User: How does this 68-residue minibinder sit on its target, a TRM5/TYW2-type SAM-dependent methyltransferase domain protein from a Thorarchaeota archaeon?

Target: MRYREFLRFRLKDIVPDEVILPAGFHVVGYVALVRLNSELMKYASSVGEATLDYDHRLRSVAVRTGPTKGIERKPAYMVVAGSNDTTTIHTENGVHFKLDPIRVTFSGGNKGERIGMSKRVEAGECVVDMFSCVGQFALHVAKRNEVDVIAIEINPEAYRFLVENIRINELEHKVSAVLGDCRVVHPTHVANRIIMGYLHNTEQFLPHALDTLVEKGGTIHMHKATSDKSLQESITSITRTCKERGFVSDIEVRKIKNYSPGVSHLVFDICVSLK

Starting binder: MYKNKNDDDDISLYEDKDGTLYVKFEGETYKAKRPRKFKSKKYTNLIVKITLPDGFTEGFLFEKEKKK

Structure prediction before any mutation:
């Protein structure tokens, strides 16, 4: 039985028929993350209990209470059913991630990009992950390849999970974790490849990413929430920033998913070299 | 001279007579572990680890600008 059909049946005496029920939920480890419309929020506990009945593997159900906040990418969730201990281990493509999904972000929609990014890296590279969170990109890269990864994270809670995940995956010999703001703590003239996984204010970070590349240049994978109308402006701005740092740039754009109406989560693959 | 690029002067690196590296962090001194160096023409970047009292391992990045 599909989730929405199950909820309609299970909640028929509790939730009015005109209230729209969620079509699905996102699972991280044993935790279900559900988005409810405003009319359904007063029934959140009932939806949560029904969700536990729907999928017996779940230990907890949490509902979104607001947007993900700031450069630390702190999610806003509230547990509405099951255990209040939401610390879990999520496994994808043989890589293990311990986290608390109501305290640190783990995007379900980016699995294809995490795995795909690891396939773009070549043996012997030094890769800098400027917004590592709990190691989503860094650990896929390091697991697949003979590389050095420097993983930078500003959120202390995410950083502690990152360090633990490096150990859990036995990647201490490949991955070095650094706590701090990547605009400050980034290394200089080190990287062949840089991953910039934070979607906002990318113009503040790109110059620092360029300073992190080895002197001859390299590749930057810049994630950005970009409106359809501002795509060309973004390309022009990236080109100008690279030129100001003495680089010629070649930019390819890939769409990961829709972000909001008229806005896409894009990756700009920025290959730079000396003039 | 290796320097941590944070504005916080409470983070520093030094080497004793035997070549052992230490990190001063939040007023305490820790033996540095597993140094990793990344060199270029102008810079040497050094990442080291310390073990905090609760057993947690924290990594620090230091940078030294090479003289001409």
């Amino acid at each position: 039985m599909r989730y929405r059909e199950f909820l309609r049946f299970r909640l028929k005496d509790i939730v009015p028929d005109e209230v729209i029920l969620p079509a699905g939920f996102h699972v991280v480890g044993y935790v279900a993350l559900v988005r409810l419309n405003s009319e359904l929020m007063k029934y959140a506990s009932s939806v949560g209990e029904a969700t536990l009945d729907y999928d017996h593997r779940l230990r907890s159900v949490a509902v979104r209470t607001g947007p993900t906040k700031g450069i630390e990418r702190k999610p806003a969730y509230m547990v509405v059913a099951g255990s209040n201990d939401t610390t879990t281990i999520h496994t994808e493509n043989g890589v293990h991630f311990k986290l608390d999904p109501i305290r640190v972000t783990f995007s379900g929609g980016n699995k294809g990009e995490r795995i795909g990014m690891s396939k773009r890296v070549e043996a012997g590279e030094c890769v800098v992950d400027m917004f590592s969170c709990v190691g989503q990109f860094a650990l896929h890269v390091a697991k697949r390849n003979e590389v050095d990864v420097i993983a930078i994270e500003i959120n202390p809670e995410a950083y502690r999970f990152l360090v633990e995940n490096i150990r859990i995956n036995e990647l201490e010999h490949k991955v070095s974790a650094v706590l701090g703001d990547c605009r400050v703590v980034h290394p200089t003239h080190v990287a062949n490849r840089i991953i910039m996984g934070y979607l906002h204010n990318t113009e503040q970070f790109l110059p620092h990413a360029l300073d992190t590349l080895v002197e001859k240049g390299g590749t930057i994978h810049m994630h950005k929430a970009t409106s359809d109308k501002s795509l060309q402006e973004s390309i022009t701005s990236i080109t100008r920033t690279c030129k100001e740092r003495g680089f010629v740039s070649d930019i390819e754009v890939r769409k990961i998913k829709n972000y909001s109406p008229g806005v896409s989560h894009l990756v700009f693959d920025i290959c730079v070299s000396l003039k | 001279m290796y320097k941590n690029k944070n504005d916080d002067d409470d983070i520093s690196l030094y080497e004793d007579k035997d070549g052992t590296l230490y990190v001063k962090f939040e007023g305490e001194t820790y033996k540095a572990k597993r140094p990793r160096k990344f060199k270029s023409k102008k810079y040497t970047n050094l990442i080291v680890k310390i073990t905090l009292p609760d057993g947690f391992t924290e990594g620090f990045l230091f940078e030294k600008e090479k003289k001409k």

Advisor: Every structure and effect here is predicted by a model, with no binding measured. Residues numbered above 100 are the target's; the rest are the binder's.

Binder strands carry F38, N45, I47 and L61 against a largely nonpolar patch comprising I150, V178, P187 and V190. F56 rests on the helix bearing Y159, R160 and V163, while G59's backbone hydrogen-bonds to Y159. Salt bridges join R36 to D148 and D54 to R160.

User: What does I47L/F56Q/E58V do?

Advisor: It is expected to reduce affinity sharply. Of strand residue I47's partners, I150, S176 and V178, leucine keeps only S176. Q56 and V58 merely graze the target helix, where polar glutamine probably replaces a broad aromatic ring poorly.

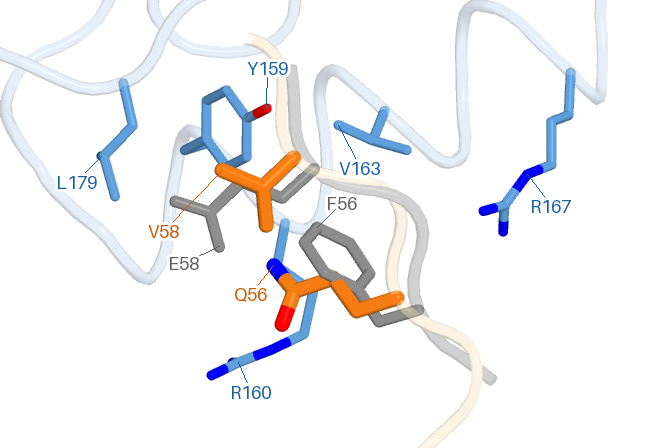
F56Q/E58V near target Y159, R160 and V163, with old side chains gray, new ones orange and target residues blue. Only one of the repeated predictions is pictured each time, with dashes for its possible hydrogen bonds; some don't hold up in repeat predictions, and the text doesn't count them.

User: And K49E/G59D?

Advisor: Computed binding drops steeply. Strand position 49 loses its faint touch on E172, which glutamate may repel. D59 reaches S176 and A177 but gives up glycine's backbone bond to Y159.

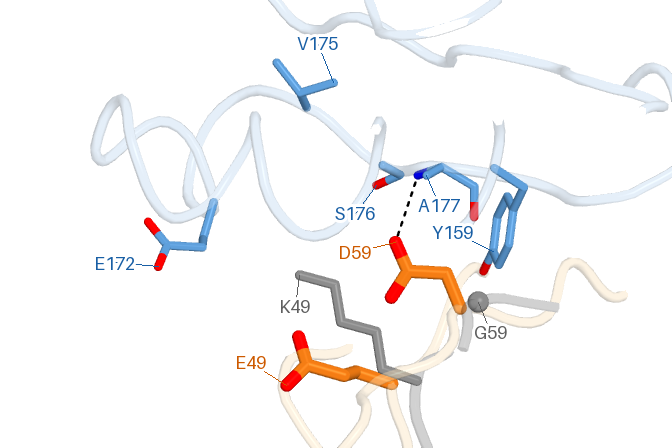
K49E/G59D beside target Y159, E172, S176 and A177.

User: What about N45R/I47M?

Advisor: The predicted effect is strongly negative, and no reliable pose emerges. N45 normally lies against P187 and V190 and bonds to T188's backbone. Two longer side chains may not fit along this strand.

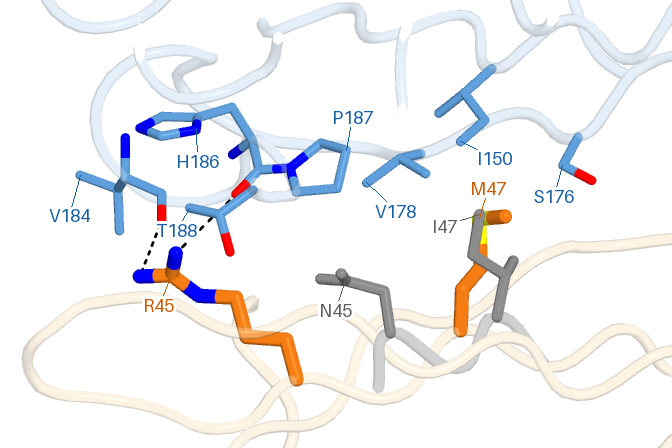
N45R/I47M facing target I150, V178, P187 and T188.

User: Then N45S/I47P?

Advisor: Computed binding falls far, with the placement uncertain. Serine may be too short to reach T188, and proline lacks the backbone NH used in strand pairing.

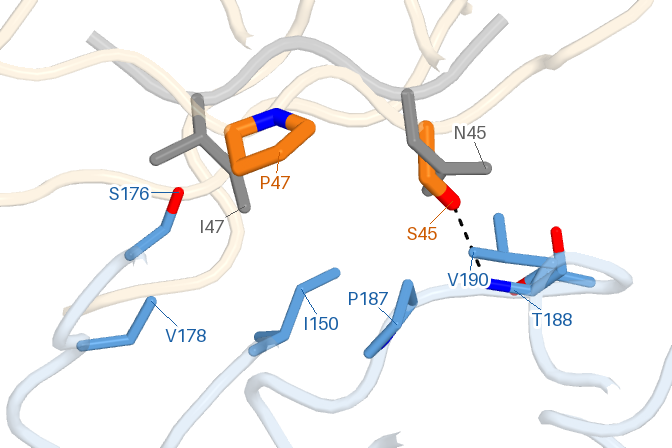
N45S/I47P near target I150, V178 and T188.

User: How does K5Q/F38Y/G59L fare?

Advisor: A large reduction in affinity is expected, with no trustworthy pose. The edits alter loop residue K5, which bonds to H186 and T188, add a hydroxyl to the ring against C126, D148, I150 and V190, and enlarge G59. Any could be responsible.

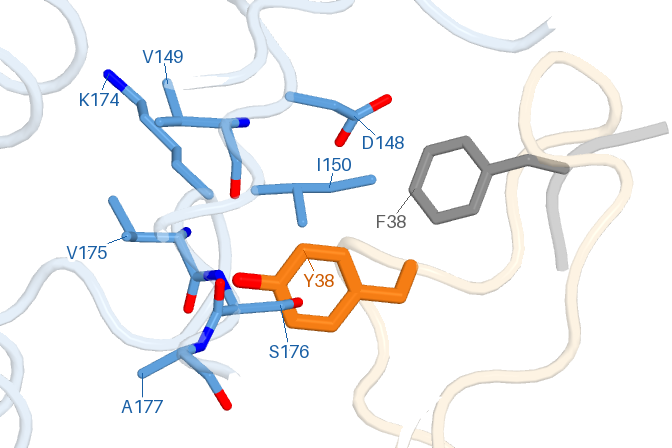
F38Y, laid onto the earlier pose, near target D148, I150 and S176.

User: And K5E/S40R/I47V?

Advisor: The predicted effect is heavily negative, and the docking is unresolved. The edits reverse K5's charge, enlarge a loop serine that brushes H189, and shorten I47. Their shares cannot be separated.

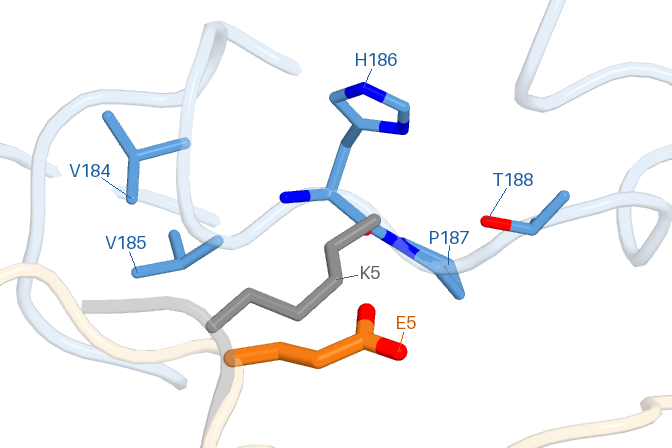
K5E, laid onto the earlier pose, beside target V184, H186 and T188.

User: What happens with K49I/G59I?

Advisor: Computed binding goes down a long way, without a dependable pose. K49 scarcely meets the target, so branched bulk crowding G59's approach to Y159 seems the likelier cause.

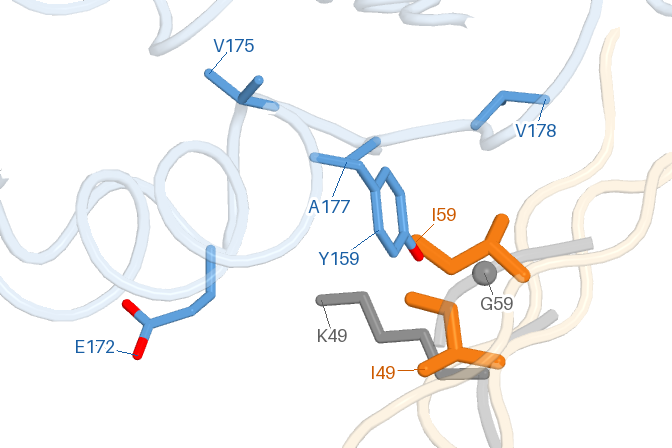
K49I/G59I near target Y159, E172 and A177.

User: What about N6V/Y43H?

Advisor: It is expected to reduce affinity. Loop residue N6 lies against V184, which valine only skims. Strand residue Y43 covers T188 and H189, while the smaller histidine keeps just T188. N45 also loses V190, and E58 loses Y159.

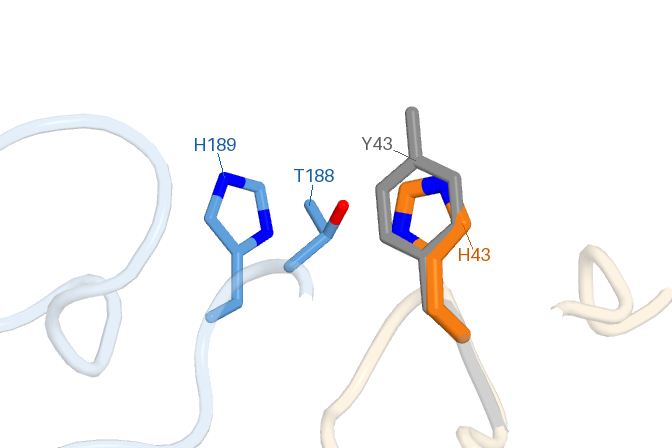
Y43H beside target T188 and H189.

User: And N45L/G59V?

Advisor: The predicted effect is strongly negative. Leucine retains P187 and V190, but its side chain cannot hydrogen-bond to T188. V59 loses the backbone bond to Y159, and F38 slips off I150. Added nonpolar surface apparently does not repay those losses.

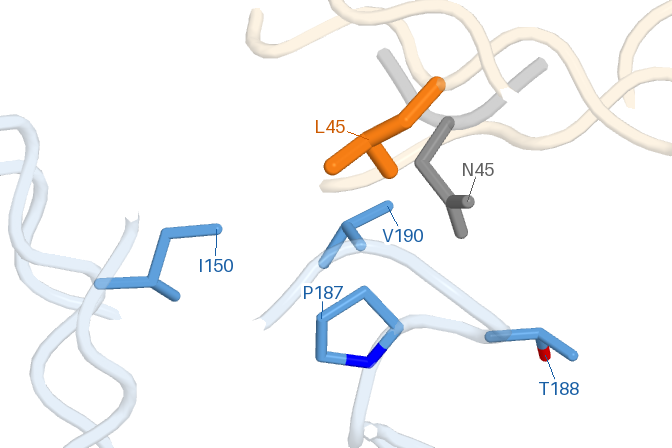
N45L near target P187, T188 and V190.

User: What does E63S/E65K do?

Advisor: Computed binding goes up, making this the best design so far, and both edits carry forward. On their strand, S63 keeps glutamate's hydrogen bond to T188, while position 65 has no lasting contact before or after. Elsewhere, K42 gains a salt bridge with E215, and G59 pairs backbones with L179. Shedding negative charge may help the binder settle near E215.

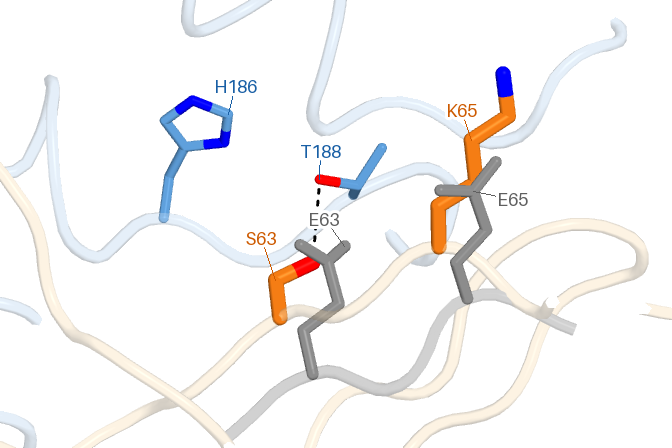
E63S/E65K near target H186 and T188.

User: On that background, R36H/I47L?

Advisor: Predicted affinity is essentially unchanged, so neither edit is kept. H36 loses arginine's salt bridge to D148 and hydrogen bond to S176, and L47 only grazes the target strand. New contacts, N4 with V184 and F60 with L179, may compensate.

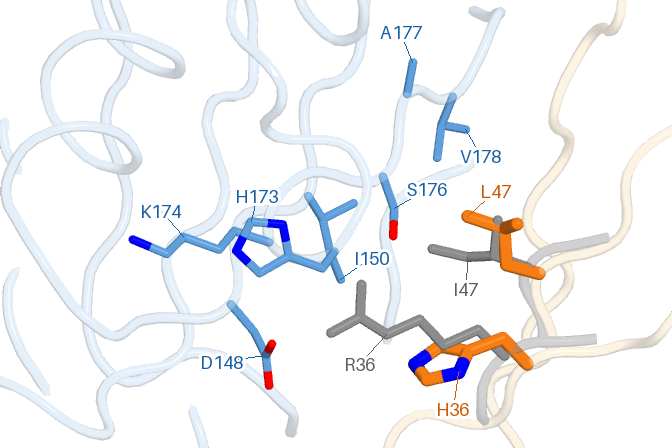
R36H/I47L facing target D148, S176 and V178.

User: How about F38V/F56M?

Advisor: Affinity is expected to fall sharply, and no convincing pose remains. Both rings go at once, one from the I150 patch and one from the Y159 helix. The replacements probably cover too little surface.

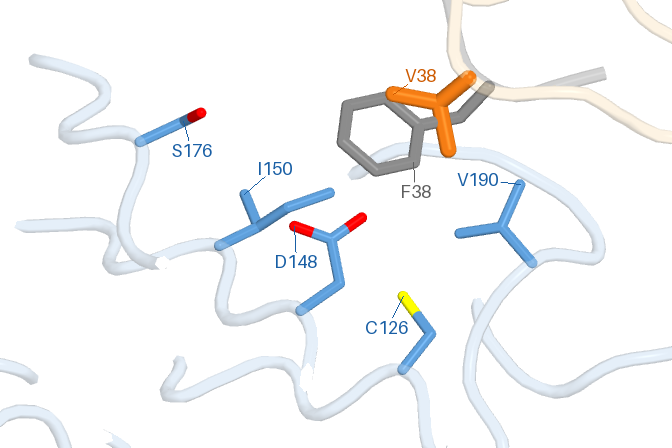
F38V near target C126, D148, I150 and V190.

User: And K5F/D54R/L61G?

Advisor: Computed binding plunges, with the pose in doubt. K5 now only brushes V184, so the other edits are likelier causes. Arginine in the loop at 54 would face like-charged R160, and glycine removes L61's packing on V178 and P187.

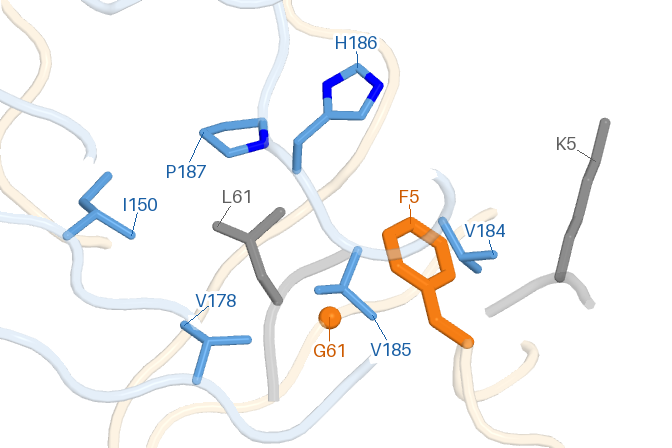
K5F/L61G near target V178, V184 and P187.

User: What about N4F/R36L/D54L?

Advisor: The predicted effect is severely negative, with no settled placement. Loop residue N4 has only glancing contact with V184 and V185. The leucines cannot form the salt bridges to D148 and R160, and losing both may be too much.

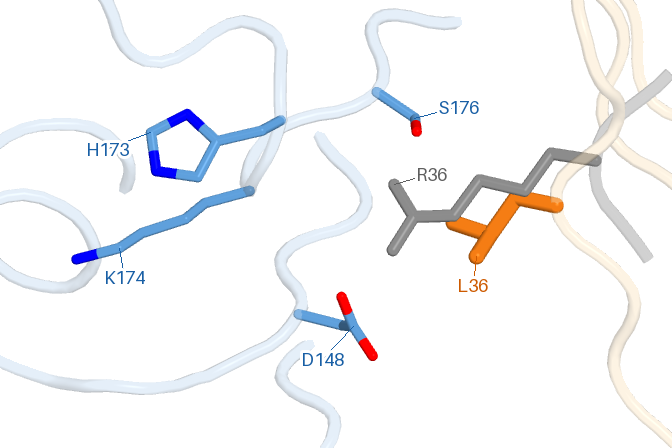
R36L beside target D148 and S176.

User: Then K5A/F38L?

Advisor: Computed binding holds about level, and the edits are not kept. A5 sits more closely on V184 than lysine does. L38 trades C126 and D148 for P187 while retaining I150 and V190, although I47 loses S176 and V178. Leucine seems adequate here.

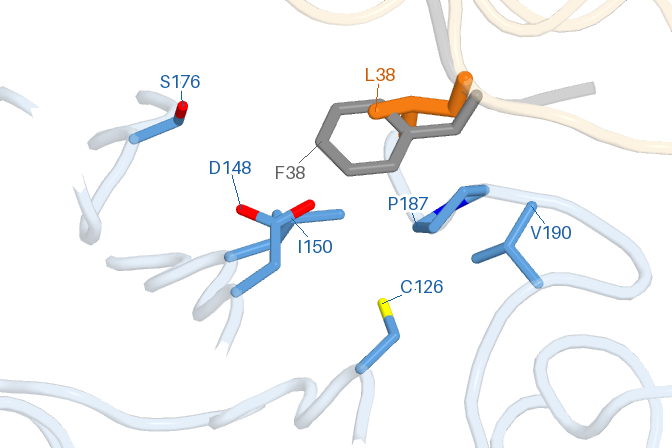
F38L near target I150, P187 and V190.

User: How does E28K/I47V/E58T fare?

Advisor: It is expected to enhance affinity, and all three edits join the best design so far. V47 keeps S176 and V178 but releases I150. T58 keeps Y159 and adds L179; threonine's branched shape generally suits strands. R36 gains a bond to H173's backbone. Strand position 28 has no stable target contact either way, so any contribution is probably indirect. No edit earns the credit alone.

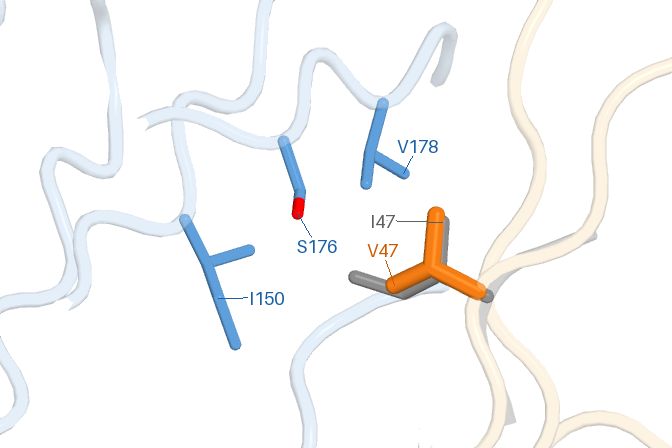
I47V facing target I150, S176 and V178.

User: And F38L/F56L/F60K?

Advisor: Computed binding goes down sharply, and the binder shifts. L38 loses V190, L56 loses V163, and K60 gives up phenylalanine's light touch on V178 and L179. New hydrogen bonds form along residues 57 to 59, but Y43 leaves T188 and N45 leaves P187. Since F38L is tolerated alongside K5A, the other edits or the combination may be responsible.

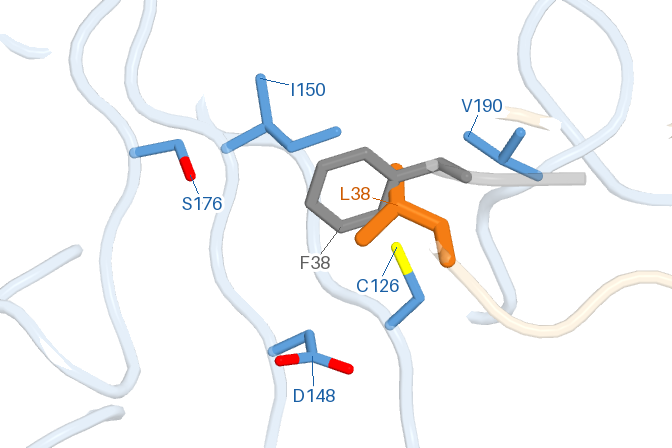
F38L near target D148, I150 and V190.

User: Which design comes out best overall?

Advisor: The one carrying E28K/I47V/E58T/E63S/E65K. Its predicted binding is far better than the start's, and its interface is modelled with confidence.

Final binder: MYKNKNDDDDISLYEDKDGTLYVKFEGKTYKAKRPRKFKSKKYTNLVVKITLPDGFTTGFLFSKKKKK

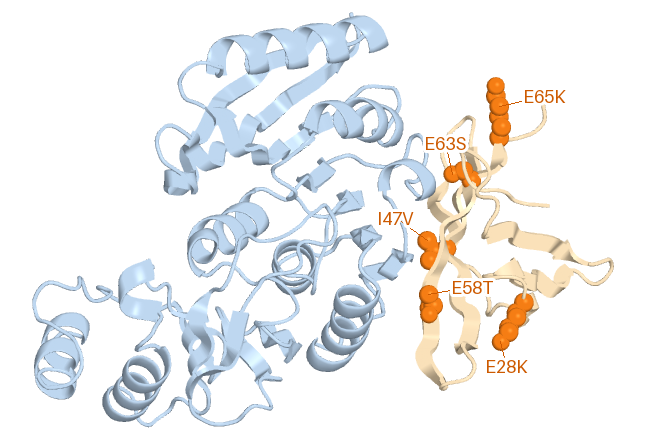
The final complex, with the target pale blue, the binder pale orange and side chains differing from the start as orange spheres.

User: What does this target want from a binder?

Advisor: The predictions favor nonpolar packing ringed by polar contacts, though grouped edits make each preference an inference. Target I150, V178, P187 and V190 suit phenylalanine or sometimes leucine at binder position 38, valine or isoleucine at 47, and leucine at 61. Aromatic F56 covers the Y159 helix, and Y43 covers T188 and H189.

They also favor N45 for bonding to T188's backbone, T58 against Y159 and L179, and glycine at 59 for close backbone approach. D54 opposite R160 and K42 opposite E215 match the target's charges, while R36 opposite D148 appears more negotiable. Replacing glutamates at 28, 58, 63 and 65 accompanies the predicted gains.

Avoid adding a side chain at 59, replacing N45 or F56, stripping L61, or removing the acid at 54: every design with such an edit has much lower computed binding.